# Changing a minibinder against a Zooshikella anti-sigma factor antagonist

The target was an anti-sigma factor antagonist from Zooshikella.

Target sequence: MFIEGNFPSSLCITYKFNDQDVIAFKSDLDIKTVQAAHPLIERVIEEADSNVLVDMSAVNFIDSSGITALLYLYKRLIKANRTLSLIGVKEQPLHLLHLFGVNQVLTFYDSLDTCIQALSSPVNQV

Starting binder sequence: PRRRRRRRRRRAARAARRIERLMRRGVSKGAILRSLIDVFNEDDEELFDALIDFLLEELLRRQA

The predicted pose of the binder on its target:
């Protein structure tokens, strides 16, 4: 699939995928990345009305600044009846997000493909 | 300024102790997080950051 996004920073990019807004982080999710991503995050919140996917498959480290940024994004989206899901969370970020219980608040998918399959197959829909 | 920082530290400590009590009583981490997110105010961002930092340290300490 061909995906077209904004001219990216080295730390994060945004694009559309299957009518969803995707924020893809390309580096550690720390204060530096969070500060660089802030304008992109605000743009996704204010200039779109779709659900949001955060692709963390390239993220090998997250700290408290990164967790705060994810929770900030979640808070802004739920006010607008939009959802936030995380993609490709692994290793240290997986352990830390589970430690905080973020997996009890947000939905995690292994990949974009798995996410699309889940959205396309409402097996228990009544 | 020193009084404001001391008051903010007391609020953070009180909130952290409340979180610890809720965790001991079996309240899920997700419910605790949703409660914090509900009270999060952009004007209180420094307090929220301090609470997240404190919670991280406490959860790591308990895991070790």
């Amino acid at each position: 699939m061909f995906i077209e996004g904004n001219f990216p920073s080295s730390l994060c990019i945004t694009y559309k995928f299957n009518d969803q807004d995707v924020i893809a982080f390309k580096s550690d999710l720390d204060i530096k990345t969070v500060q660089a991503a802030h304008p992109l995050i605000e743009r996704v919140i204010e200039e779109a009305d779709s659900n949001v996917l955060v692709d963390m498959s390239a993220v090998n480290f997250i700290d408290s600044s990164g967790i705060t940024a994810l929770l900030y994004l979640y808070k802004r989206l739920i006010k607008a009846n939009r959802t936030l899901s995380l993609i490709g969370v692994k290793e240290q970020p997986l352990h830390l997000l589970h430690l905080f219980g973020v997996n009890q608040v947000l939905t995690f998918y292994d990949s974009l493909d798995t996410c699309i399959q889940a959205l396309s197959s409402p097996v228990n829909q009544v | 300024p020193r009084r404001r920082r001391r008051r903010r530290r007391r609020r953070a400590a009180r909130a952290a102790r409340r979180i610890e009590r809720l965790m001991r009583r079996g309240v899920s981490k997700g419910a605790i997080l949703r409660s914090l997110i509900d009270v999060f105010n952009e004007d209180d961002e420094e307090l929220f950051d301090a609470l997240i930092d404190f919670l991280l340290e406490e959860l790591l300490r308990r895991q070790a």

All structures and binding outcomes described here were computed, not measured.

## Variant 1

With p.Ile52Ala and p.Leu59Tyr adopted, the target was predicted to be held more weakly. In the binder's third helix, Ile52 had rested against target Phe100, and Leu59 against target Leu99 and Phe100. The variant could not be placed reliably, so lost packing from alanine and crowding from tyrosine were only possible explanations.

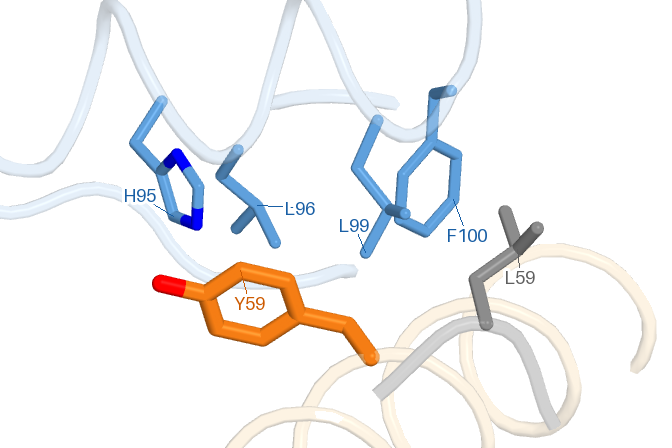
The p.Leu59Tyr change, old side chain gray and new orange, with target His95, Leu96, Leu99 and Phe100 in blue. Here and below, any dashes link polar atoms that lie close in one sampled model; only those that persist from model to model count as bonds in the text.

## Variant 2

When p.Leu33Ala and p.Phe40Tyr were present, the binder's predicted hold loosened. Leu33, in its second helix, had nestled against target Phe100, Gly101, Val102 and Val105, while the backbone of loop residue Phe40 hydrogen-bonded to target Lys75. No dependable complex emerged, but alanine may have left that largely nonpolar patch underfilled.

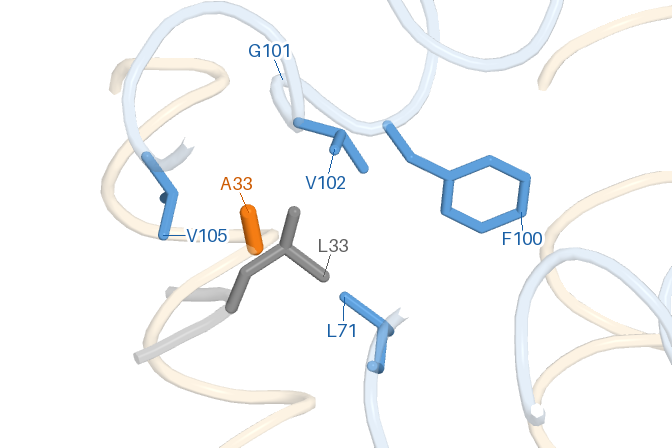
The p.Leu33Ala change with target Leu71, Phe100, Gly101, Val102 and Val105.

## Variant 3

The p.Arg34Gln and p.Leu56Phe variant was predicted to perform on par with the running best and was not kept. In the second helix, Gln34 hydrogen-bonded to target Tyr74, replacing arginine's contacts with target Gln104 and Val105. In the third, Phe56 retained leucine's contacts with target Ser64, Leu96 and Phe100 and added Ile67. Binder Lys29 and Gln63 replaced Leu59 and Leu60 against target Leu99, so gains and losses may have cancelled.

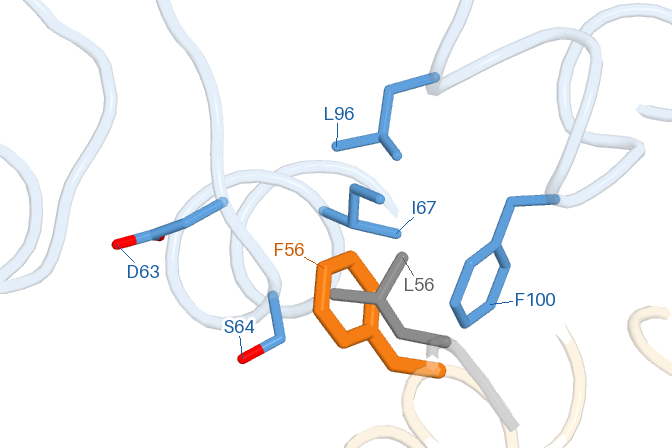
The p.Leu56Phe change with target Asp63, Ser64, Ile67, Leu96 and Phe100.

## Variant 4

Adopting p.Arg34Glu and p.Leu56Val weakened predicted binding and left the binder's placement uncertain. Arg34 had hydrogen-bonded to the backbone of target Gln104, and glutamate lacks arginine's hydrogen-bond donors. Valine might also have been too short to reach target Leu96 and Phe100.

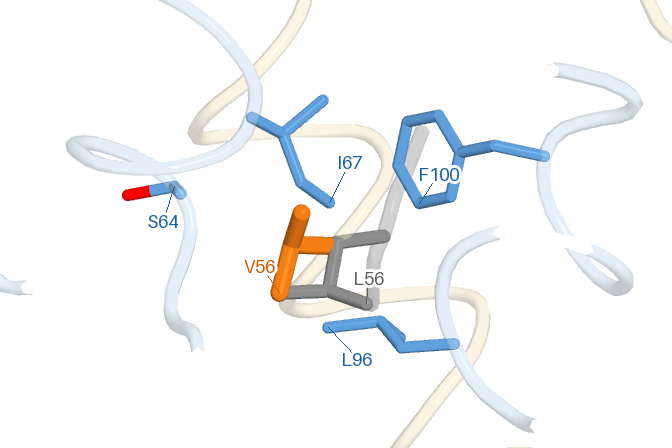
The p.Leu56Val change with target Ser64, Ile67, Leu96 and Phe100.

## Variant 5

With p.Ile37Tyr and p.Phe48Leu present, the modelled hold loosened. Second-helix Ile37 had fitted against target Leu71, Tyr74 and Lys75, and third-helix Phe48 against target Thr68. Tyrosine may have been too bulky for its site, although no trustworthy arrangement was found to show this.

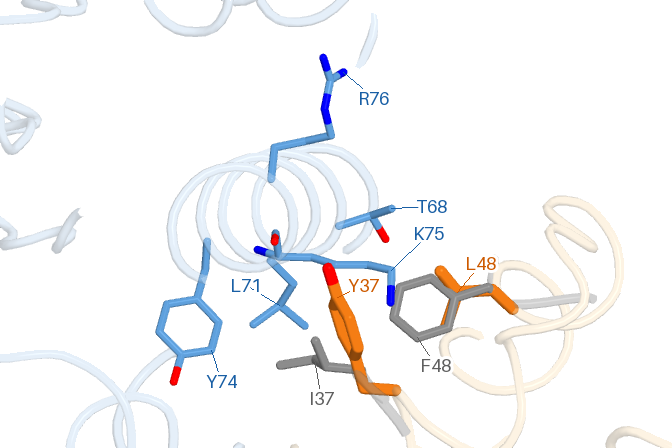
The p.Ile37Tyr and p.Phe48Leu changes, laid onto the earlier design's pose, with target Thr68, Leu71, Tyr74, Lys75 and Arg76.

## Variant 6

The p.Phe40Gln and p.Glu42Arg variant performed worse than the running best in the predictions, with no clear binding geometry. In the binder's loop, Phe40 had bonded through its backbone to target Lys75, and Glu42 had grazed target Tyr72 and Arg76. Arginine was plausibly repelled by this positively charged stretch, though glutamine could also have contributed.

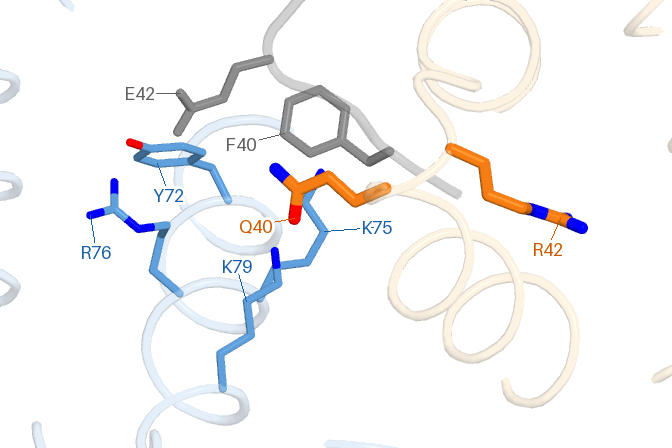
The p.Phe40Gln and p.Glu42Arg changes with target Tyr72, Lys75, Arg76 and Lys79.

## Variant 7

With p.Phe40Tyr and p.Leu59Met adopted, the target was expected to be held about equally tightly, so the starting design remained the running best. Tyr40 preserved the backbone bond to target Lys75 and also leaned against that residue. Met59, nonpolar like leucine, still covered target Leu99 and Phe100. This tolerance of Tyr40 suggested that p.Leu33Ala had been the costly change in variant 2.

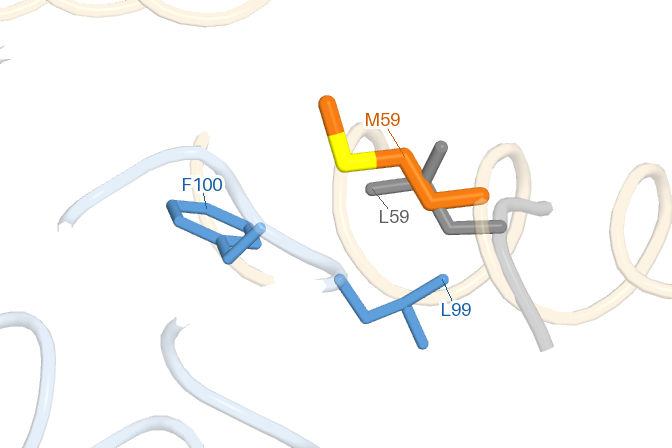
The p.Leu59Met change with target Leu99 and Phe100.

## Variant 8

When p.Phe40Leu and p.Leu56Asn were present, the computed hold loosened, and new contacts could not be assigned reliably. Short, polar asparagine may have covered target Leu96 and Phe100 poorly, but its effect could not be separated from that of the loop change near target Lys75.

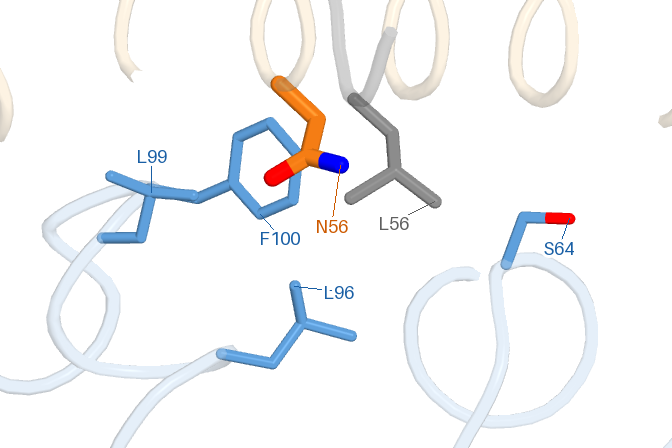
The p.Leu56Asn change with target Ser64, Leu96, Leu99 and Phe100.

## Variant 9

The p.Phe40Met and p.Leu56Gln variant was predicted to outperform the running best, and both changes were carried forward. Where Phe40 had offered a backbone bond, Met40 lay against target Leu71 and Tyr72. Gln56 lost target Ser64 but kept Leu96 and Phe100. New hydrogen bonds joined binder Lys29 to the backbone of target His98, and the backbone of binder Asp38 to target Lys75. Longer, more flexible side chains may have reached surfaces that those in variant 8 could not.

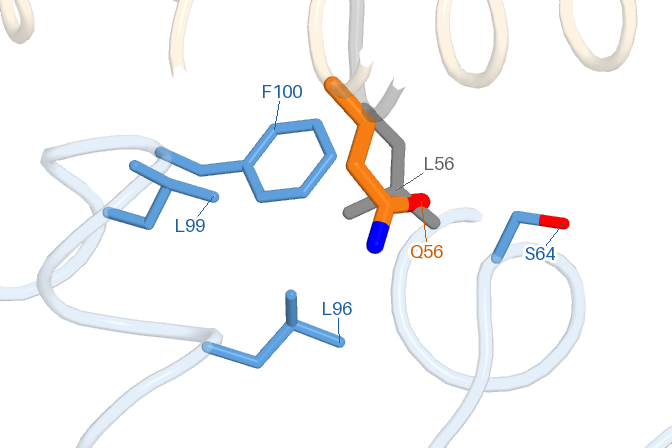
The p.Leu56Gln change with target Ser64, Leu96, Leu99 and Phe100.

## Variant 10

With p.Ser28Asp and p.Asp49Asn adopted, the target was predicted to be held more weakly. Binder loop position 28 only brushed target Gln104, before and after. Third-helix Asn49 kept aspartate's hydrogen bond to target Thr68 and added packing there. These contacts did not explain the decline.

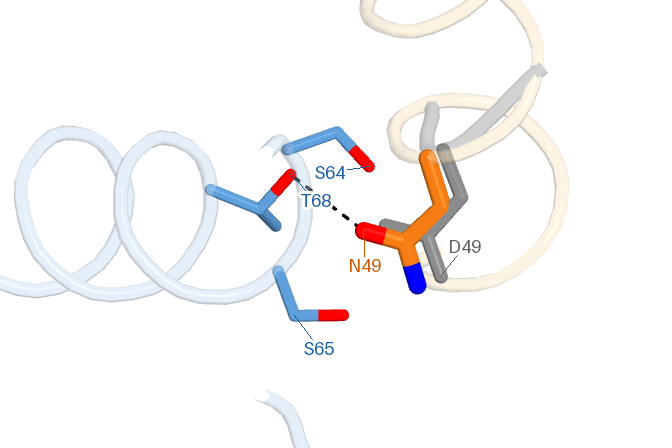
The p.Asp49Asn change with target Ser64, Ser65 and Thr68.

## Variant 11

Once p.Phe48Asn and p.Ile52Val were present, the predicted hold tightened greatly, giving a new running best. Phe48 had pressed against target Thr68 and Leu71, whereas Asn48 scarcely reached Thr68. Val52 kept isoleucine's contacts with target Ser64 and Phe100 and, though smaller, added Ile67 and Thr68. Binder Lys29 lost its bond to target His98. Reduced bulk perhaps let the third helix settle closer, but neither change was tested alone.

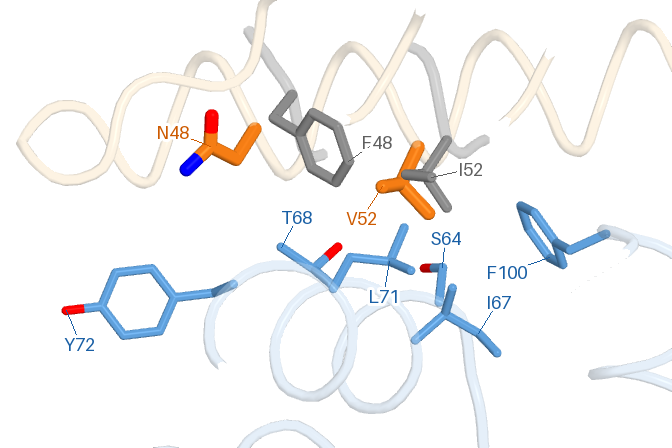
The p.Ile52Val and p.Phe48Asn changes with target Ser64, Ile67, Thr68, Leu71, Tyr72 and Phe100.

## Variant 12

The p.Leu36Thr and p.Glu42Asp variant was computed to be on par with the running best and was set aside. Second-helix position 36 lost a marginal contact with target Leu71. Glu42 had by now formed salt bridges with target Arg76 and Lys79, and the shorter Asp42 kept the latter while still touching target Tyr72. Retaining the negative charge may have sufficed.

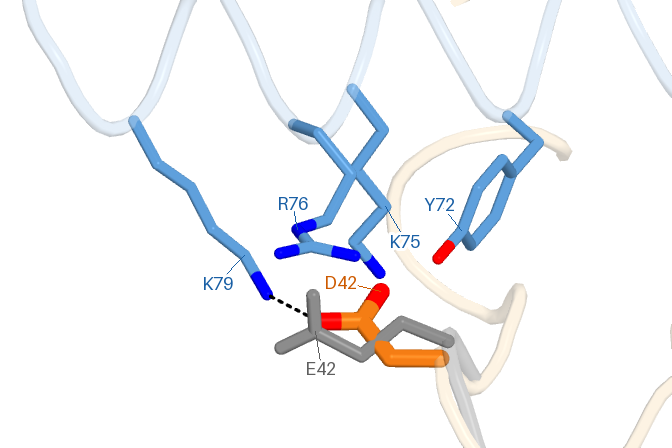
The p.Glu42Asp change with target Tyr72, Lys75, Arg76 and Lys79.

## Variant 13

Adopting p.Arg5Glu and p.Arg34Met left predicted binding about as tight, and neither was retained. Position 5, in the binder's first helix, made no lasting target contact in either form. Met34 exchanged the hydrogen bond that arginine now made to target Tyr74 for nonpolar contact, and stayed against target Val105, apparently an even trade.

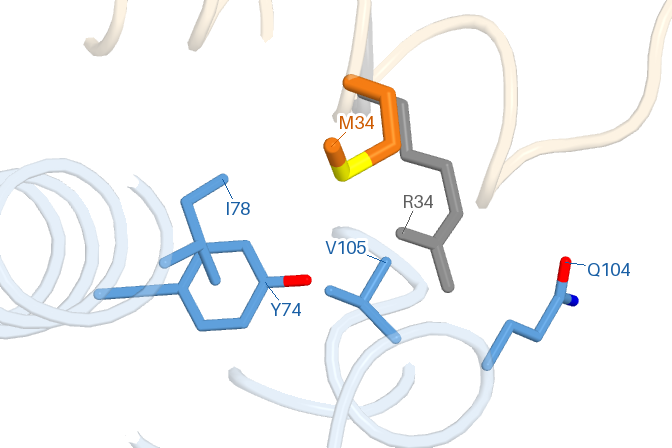
The p.Arg34Met change with target Tyr74, Ile78, Gln104 and Val105.

## Variant 14

With p.Leu33Glu and p.Asp38Phe present, the modelled hold loosened sharply, and no credible placement remained. Leu33 had sat among target Leu71, Val102 and Val105, where burying a charge would probably be costly. Asp38 had bonded to target Lys75 through its backbone, but removing its negative charge near that lysine might also have hurt.

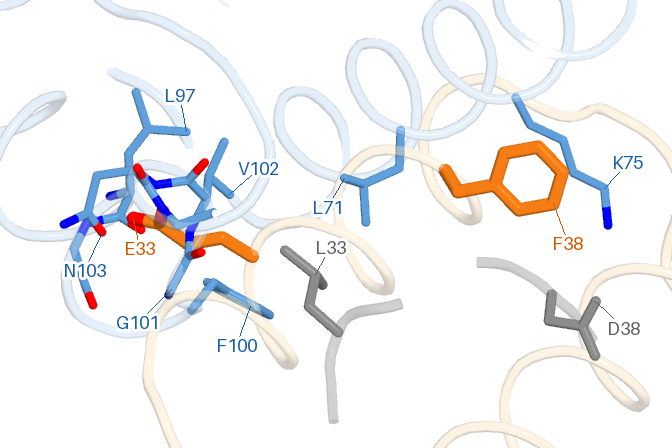
The p.Leu33Glu and p.Asp38Phe changes, laid onto the earlier design's pose, with target residues including Leu71, Lys75, Phe100 and Val102.

## Variant 15

The p.Leu33Phe and p.Gln56Arg variant was predicted to perform far worse than the running best. Phe33 added target Tyr74 and Leu106 to leucine's contacts, while Arg56 kept target Phe100, reached Leu96 and hydrogen-bonded to Ser64. Elsewhere, despite some gains, binder Arg34 lost its bond to target Tyr74, Met40 left target Tyr72, and Glu42 lost its salt bridge to target Arg76. The larger side chains may have gained local contacts at the expense of the overall fit.

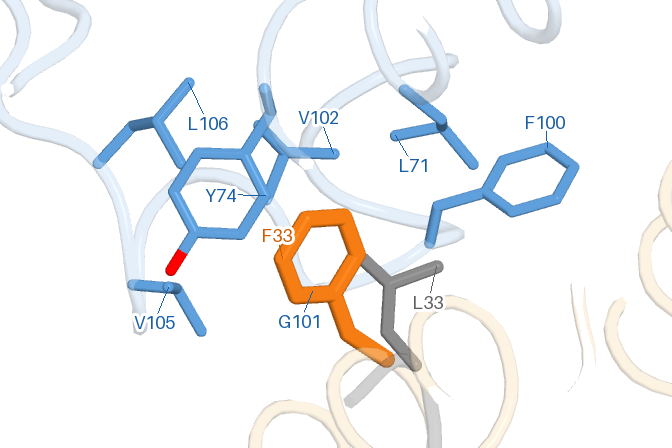
The p.Leu33Phe change with target Leu71, Tyr74, Phe100, Gly101, Val102, Val105 and Leu106.

## Variant 16

With p.Asp49Phe and p.Ala50Met adopted, the target was predicted to be held more tightly, and both were kept. Phe49 gave up aspartate's hydrogen bond to target Thr68 and lay across target Ser64 and Ser65. Neighbouring position 50 had no persistent target contact before or after. The ring's broad surface offered a plausible explanation, though an indirect effect of methionine was not excluded.

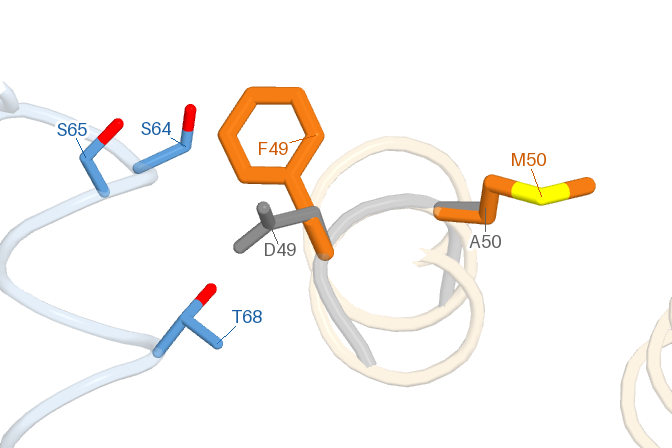
The p.Asp49Phe and p.Ala50Met changes with target Ser64, Ser65 and Thr68.

## What the predictions favored

Variant 16 was the overall best, combining p.Phe40Met, p.Phe48Asn, p.Asp49Phe, p.Ala50Met, p.Ile52Val and p.Leu56Gln. It was predicted to bind far better than the starting design, with a confidently modelled interface.

Final binder sequence: PRRRRRRRRRRAARAARRIERLMRRGVSKGAILRSLIDVMNEDDEELNFMLVDFLQEELLRRQA

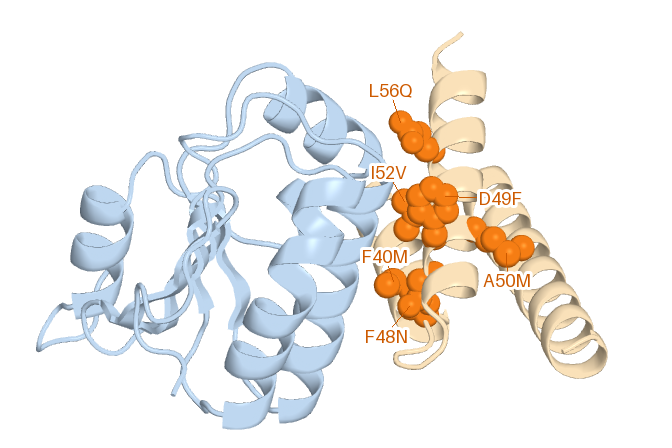
The whole final complex, target pale blue and binder pale orange, with side chains that differ from the start as orange spheres.

In the binder's second helix, the predictions favored medium-sized nonpolar anchors: Leu33 against target Leu71, Val102 and Val105, and Ile37 against target Leu71, Tyr74 and Lys75. Hydrogen bonds surrounded them, linking binder Lys29 to target Leu99, binder Gly30 and Arg34 to target Gln104, and the binder's backbone around Asp38 to target Lys75. In the loop, they favored flexible Met40 against target Leu71 and Tyr72, and an acidic residue at 42 facing target Arg76 and Lys79.

In the third helix, they favored compact Val52 paired with Asn48, and Phe49, accompanied by Met50, over target Ser64 and Ser65. Binder Val52, Leu55, Gln56, Leu59, Leu60 and Gln63 together covered the nonpolar patch formed by target Leu99 and Phe100.

The predictions disfavored binders carrying alanine, glutamate or phenylalanine at 33, glutamate at 34, tyrosine at 37 or 59, arginine at 42, alanine at 52, or valine, asparagine or arginine at 56. Because every change was tried with a partner, each of these warnings remained an inference.